# Fitting a helical minibinder to a stage 0 sporulation protein A homolog

The binder covers a patch of a bacterial stage 0 sporulation protein A homolog made up of an acidic helix, a short strand and the loops around that strand. It is a 63-residue minibinder that meets this surface with its first two helices. All structures and binding effects here are computed; none are measured.

Target sequence: MKVLNFEDSVYKANAIRKVLNQCGVAKIELVSNVEDGLQMLKNAEDAGAPFDLIITDMHYPMKQGAVSDTEAGEKLVQLLQEQGKQTKVIVCSSRNMKLPGVYGCIWYSEISDWEEELCDLVREMEKNR

Starting binder: SREAYKALVYDMLRMQYEKWKDRSKEKAKLYVRKFREKLKKRDPGYAKEIDEAYEEVMREVNQ

Modelled complex:
Amino acid sequence: MKVLNFEDSVYKANAIRKVLNQCGVAKIELVSNVEDGLQMLKNAEDAGAPFDLIITDMHYPMKQGAVSDTEAGEKLVQLLQEQGKQTKVIVCSSRNMKLPGVYGCIWYSEISDWEEELCDLVREMEKNR
Amino acid sequence: SREAYKALVYDMLRMQYEKWKDRSKEKAKLYVRKFREKLKKRDPGYAKEIDEAYEEVMREVNQ
Repeated sequence: MKVLNFEDSVYKANAIRKVLNQCGVAKIELVSNVEDGLQMLKNAEDAGAPFDLIITDMHYPMKQGAVSDTEAGEKLVQLLQEQGKQTKVIVCSSRNMKLPGVYGCIWYSEISDWEEELCDLVREMEKNR
Repeated sequence: SREAYKALVYDMLRMQYEKWKDRSKEKAKLYVRKFREKLKKRDPGYAKEIDEAYEEVMREVNQ
């Protein structure tokens, strides 16, 4: 399983990587904006090694050097859906929210079981591959 | 207010259930229960309101 994480917080990106490593996922790439992430997705497809999973926050820049956009994650999901992409998406947000059309939504919080929830979703995906 | 707090807890617990119910009602209930316990640890002065919201959610989902 190969994962692309859209996240502009280094601390949160490291926490997500640690959890993924603990549940058996080692191939994790990080990107901090929509434009670069779309390019990475295209490059991986062109190389015959597509990403299986996107984990995304909601709040990050649309492109390098831009101000953070509170809707970047929603815009990413919409763009992927419009392009007919089959890559599964998990939202991992500090807001407790639900987003239509994604594989899962995780509330990143001290009071949620986000680590167990993320592993449960990843294990479900591996079981159904 | 305590009533406002309870309403917020209800919404949070309900959201946790809705995220998981179509995968596994057992996991959905588990995550709701775990969230209740963590929230009581963080906000022990609201334990009554947390338990009331939890019991309301559980009553609804066990029907």

## The acidic helix and neighboring loops

Trial 1 makes K34R and K38S in binder helix 2. K34 rests against target D113 and pairs with E116, while K38 touches target I111, hydrogen-bonds to the S112 backbone and forms a salt bridge with D113. The variant scores below the starting design and is dropped. R34 keeps the same partners, but S38 reaches only I111. The lost polar contacts may contribute, though neither substitution is tested alone.

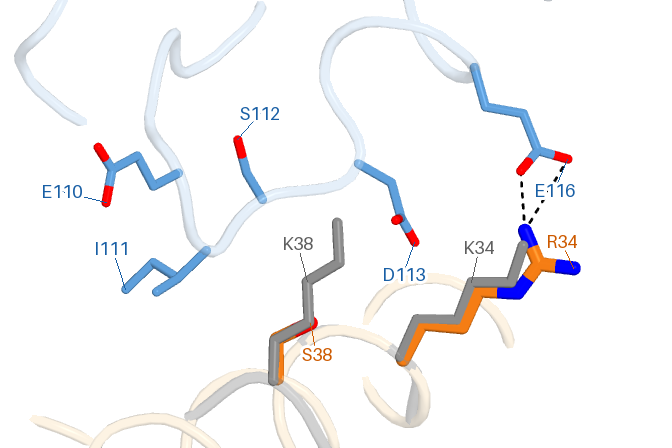
K34R and K38S near target I111, S112, D113 and E116, with old side chains gray, new ones orange and target residues blue. Here and below, any dashes link polar atoms that lie close in one sampled model; the text follows the consensus of the predictions, so the two can differ.

Trial 2 tries R23Q in helix 1, where the arginine hydrogen-bonds to the target Y103 backbone, lies against L121 and forms a salt bridge with E124. Predicted binding is sharply reduced. The variant cannot be placed reliably on the target, so no contacts are available to explain the loss.

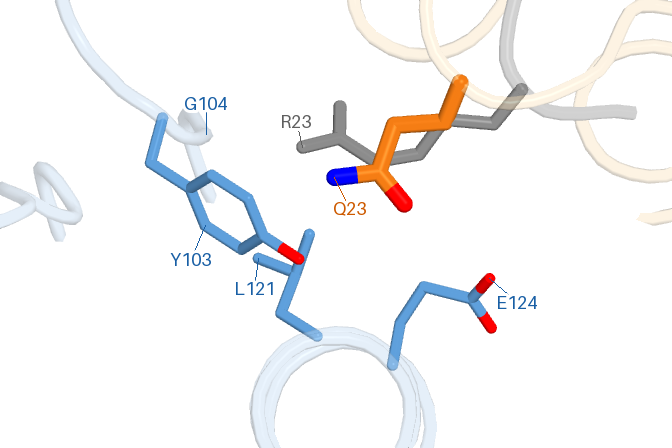
R23Q beside target Y103, G104, L121 and E124.

Trial 3 replaces the same arginine through R23H and adds K38Q, changing the lysine that contacts target I111, S112 and D113. This pair scores above the start and becomes the current lead. H23 retains the backbone bond and the L121 contact, hydrogen-bonds to E124 and also leans on Y103, while Q38 only grazes I111. Elsewhere, binder M15, E18 and F35 pick up target M97, K98 and S112, respectively, and Y31 loses D113. A compact polar ring plausibly suits position 23, but this trial cannot divide the credit.

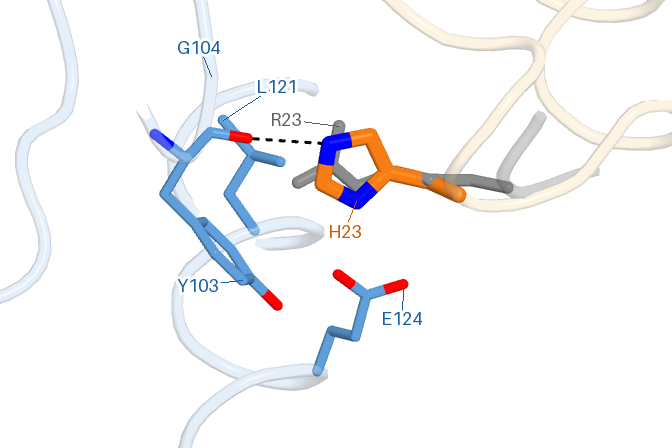
R23H beside target Y103, G104, L121 and E124.

## Between the target's strand and helix

Trial 4 combines K19R and W20Y. In the current lead, K19 hydrogen-bonds to target N96 and touches C105; W20 hydrogen-bonds to target E117 and lies across E117, D120 and L121. The result scores far below the lead. Both new residues bond to the C105 backbone, and R19 adds contact with M97. Y20 keeps E117 and L121 but loses D120, so the extra hydrogen bonds may be poor compensation for a smaller ring.

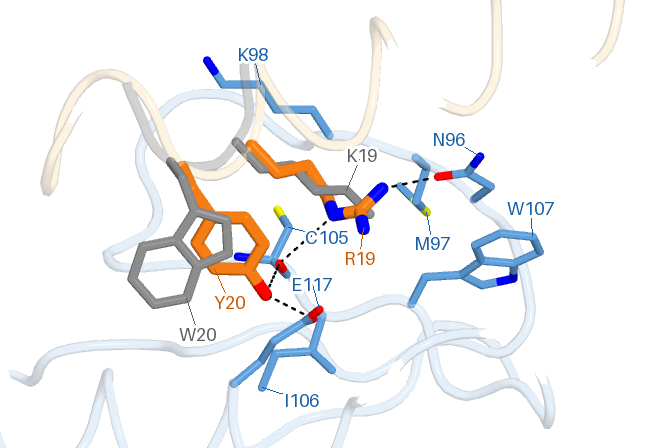
K19R and W20Y among target N96, M97, C105 and E117.

Trial 5 changes the same two residues, which face target N96 and the acidic helix, with K19R and W20R. Predicted binding is again greatly reduced. R19 forms a salt bridge with target E117 and binder D22 forms one with target K98, but R20 hardly reaches E117 or L121. Binder M12 also loses target W107, and Q16 loses its bond to E117. Matching charge appears to be no replacement for tryptophan's broad, flat surface.

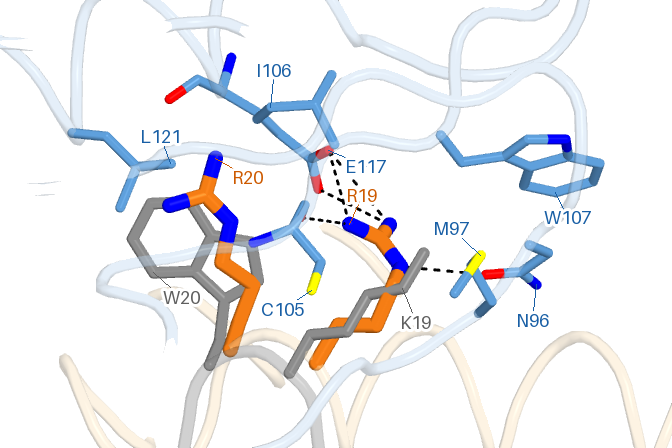
K19R and W20R with target N96, C105, W107, E117 and L121.

Trial 6 introduces Y31P and R42W in helix 2. Y31 lies against target E116 and E117 and hydrogen-bonds to D120; R42 touches target I111. The variant scores far below the current lead and has no dependable modelled placement. Proline is the likelier cause, since it disrupts a helix as well as removing the tyrosine's ring, but R42W cannot be cleared.

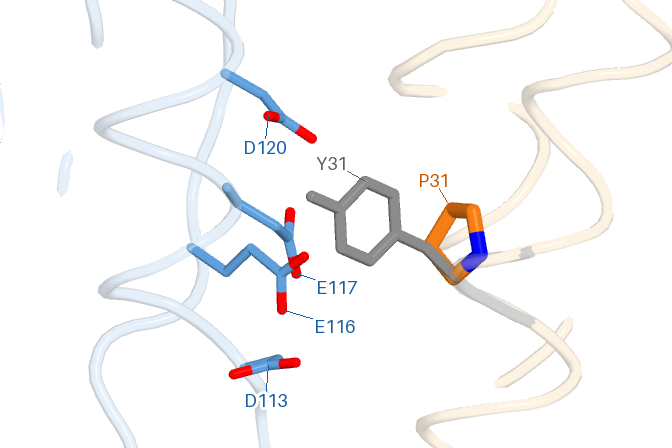
Y31P, overlaid on the earlier design's pose, near target D113, E116, E117 and D120.

In trial 7 the substitutions are E18I and K19Q. E18 has a backbone hydrogen bond with target K98, and K19 contacts target N96 and C105. Predicted binding is much reduced, and the arrangement of the complex is uncertain. Without reliable contacts, the cause stays open.

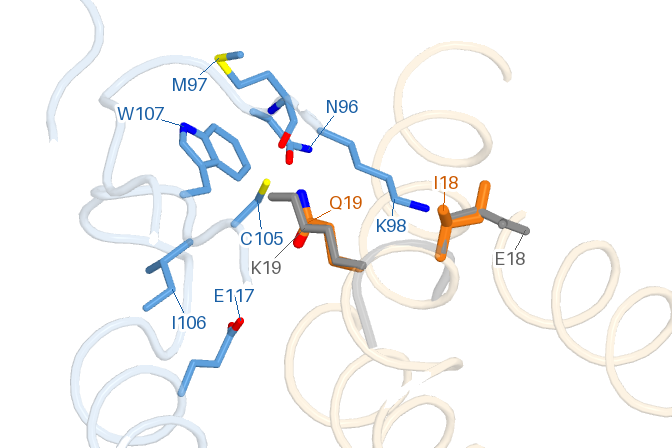
E18I and K19Q, overlaid on the earlier design's pose, near target N96, M97, K98 and C105.

Trial 8 makes W20R alone, replacing the ring that covers target E117, D120 and L121. It scores far below the current lead, again without a trustworthy placement. This time the loss belongs to a single substitution. Together with the tyrosine variant, it suggests that the site favors a large, rigid ring that can also donate a hydrogen bond.

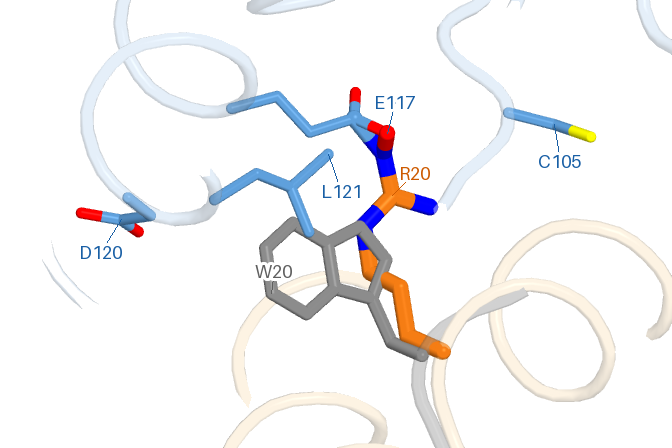
W20R facing target C105, E117, D120 and L121.

## The loops on either side of the strand

Trial 9 applies Q38K to the lead from trial 3, restoring lysine where glutamine just brushes target I111. Predicted binding is improved, and this becomes the current lead. K38 regains its I111 packing, S112 backbone bond and D113 salt bridge. Binder K27 now touches target D120, and Y31 gains contact with target D113 and a bond to the E116 backbone, so lysine may help seat helix 2. Since this design differs from the start only by R23H, the histidine is also a predicted gain in its own right.

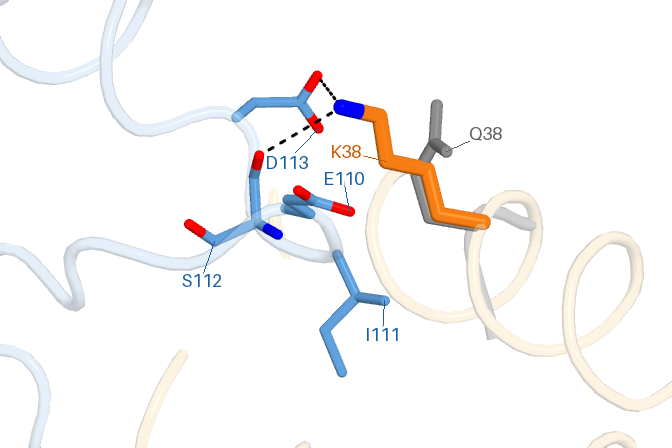
Q38K beside target E110, I111, S112 and D113.

Trial 10 pairs K19R with F35M. K19 contacts target N96 and C105, while F35 sits against target W107, I111 and S112. The variant scores far above the current lead, and both substitutions are carried forward. R19 keeps lysine's partners and adds a bond to the M97 backbone and contact with K98. M35 stays on W107 and S112, while binder L39 takes up I111.

Arginine's branched tip may engage the loop more fully, and flexible methionine may let helix 2 settle, but neither effect is isolated. K19R also appears in trials 4 and 5, which further implicates the loss of W20 there.

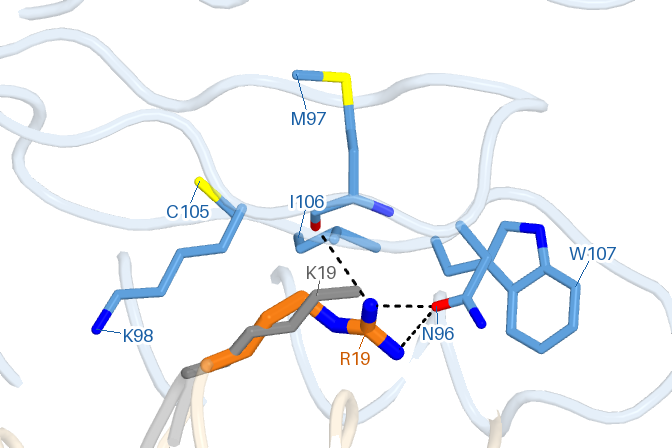
K19R among target N96, M97, K98 and C105.

Trial 11 tests K34Q, at a lysine that now touches only target D113. Predicted binding is essentially unchanged, so the lead keeps K34. Q34 hydrogen-bonds to D113 and E116, and binder R42 gains a salt bridge with target E110. Such bonds may do little more than replace interactions with water.

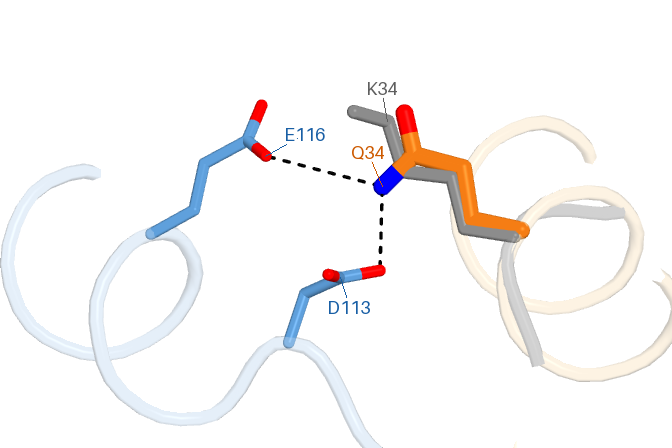
K34Q next to target D113 and E116.

Trial 12 makes L39I at the leucine resting on target I111. It scores about level with the current lead and is not kept. Isoleucine touches the same residue, suggesting that either hydrophobic shape serves.

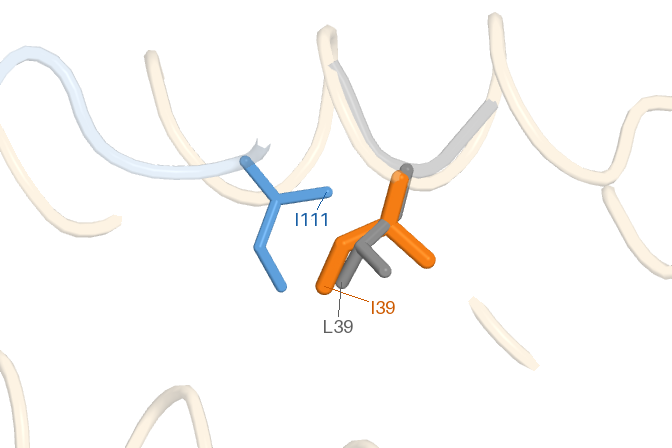
L39I next to target I111.

Trial 13 brings together M12N and R19V. M12 lies on target W107; R19 bonds to target N96 and the M97 backbone and touches K98 and C105. Predicted binding is about the same, and the lead stands. V19 preserves the K98 and C105 contacts without the hydrogen bonds. Meanwhile, N12 stays on W107 and bonds to N96, and binder M15 gains K98. One position may be compensating for the other, so neither substitution is shown to be neutral alone.

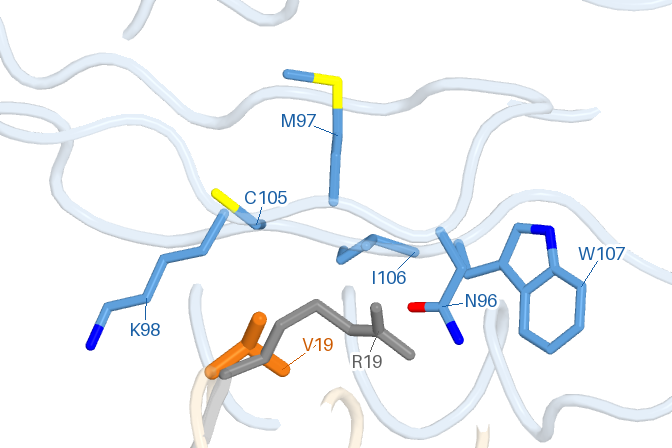
R19V among target N96, M97, K98 and C105.

Trial 14 uses E18W and K38Q. E18 has its backbone bond with target K98, and K38 engages target I111, S112 and D113. The pair scores on a par with the current lead and is set aside. W18 lies against K98, Q38 keeps only I111, and binder K34 now forms a salt bridge with D113. That handover could explain why lysine at 38 seems less important here than in trial 9, although W18 might also offset a loss.

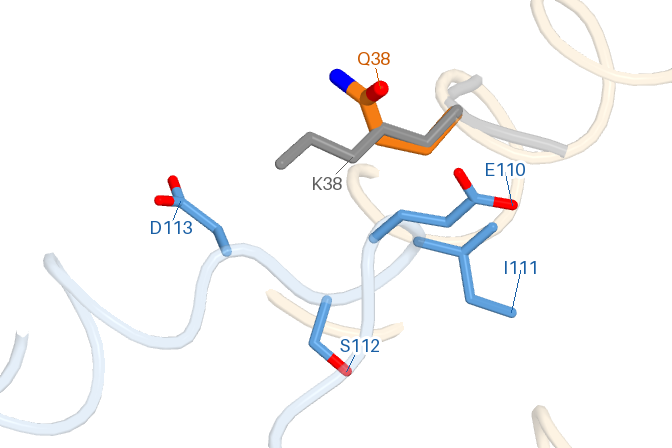
K38Q beside target E110, I111, S112 and D113.

## Charged side chains around the patch

Trial 15 makes Q16K and K34R. Q16 hydrogen-bonds to target E117, and K34 rests on target D113. Predicted binding is reduced. K16 forms a salt bridge with E117 and a hydrogen bond to S112, R34 stays on D113, and binder M15 loses target M97. These contacts do not clearly explain the drop. K34R is present in trial 1 as well, so it may contribute to both losses.

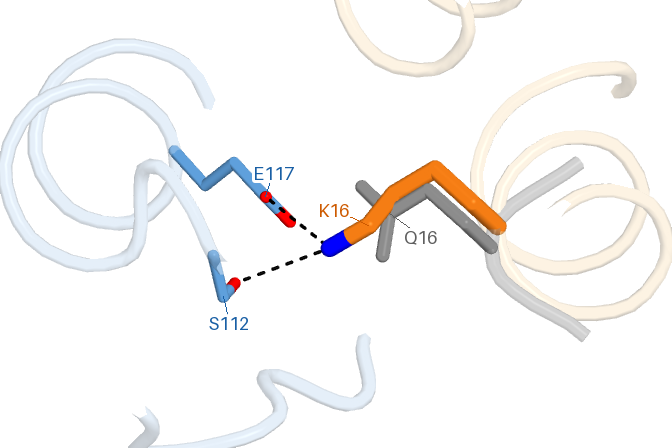
Q16K near target S112 and E117.

Trial 16 tries D22E, lengthening a side chain that only skims target K98. The variant scores much like the current lead, which is retained. E22 finds no lasting partner, consistent with a position at the edge of the interface.

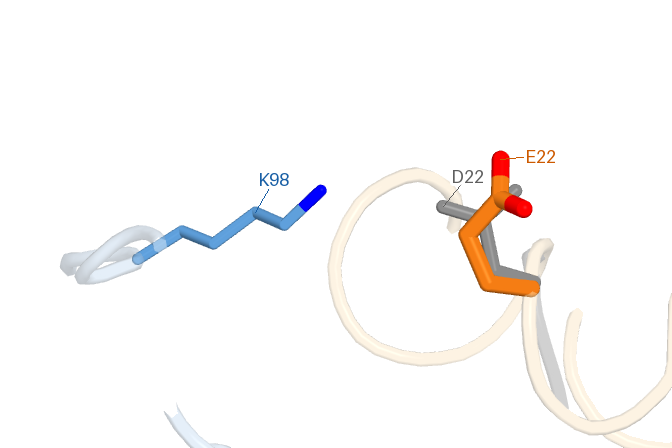
D22E near target K98.

## The whole interface

The best design is the one from trial 10. It carries K19R, R23H and F35M, scores far above the start and has a confidently predicted interface.

Final binder: SREAYKALVYDMLRMQYERWKDHSKEKAKLYVRKMREKLKKRDPGYAKEIDEAYEEVMREVNQ

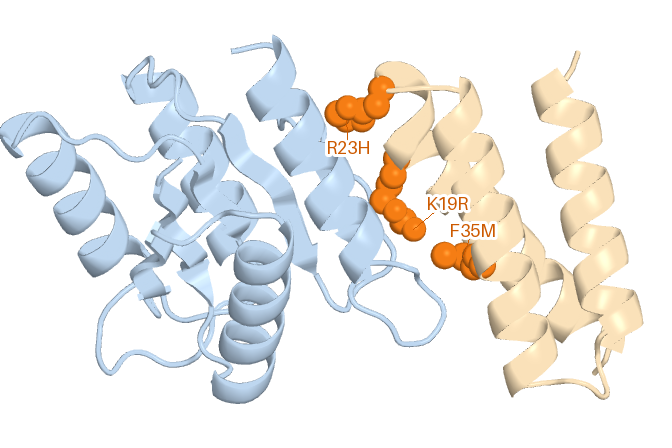
The final complex, with the target pale blue, the binder pale orange and side chains that differ from the start as orange spheres.

The predictions favor a binder that lays rings along the target's acidic helix: tryptophan at 20 across E117, D120 and L121, histidine at 23 between Y103 and E124, and probably tyrosine at 31. They favor arginine at 19, reaching the target's N96 loop, in combination with methionine at 35 against W107. Lysine at 38 is preferred for pairing with target D113, though binder K34 may stand in, and leucine or isoleucine at 39 can cover target I111. Binder position 34 tolerates glutamine, and 22 tolerates glutamate.

The predictions argue against replacing W20, putting glutamine at 23 and, less directly, putting proline in helix 2 or arginine at 34. The E18I and K19Q pair is also best avoided. Although this surface is acidic, extra positive charge and extra hydrogen bonds do not reliably improve predicted binding, so the ring packing is the first thing to preserve.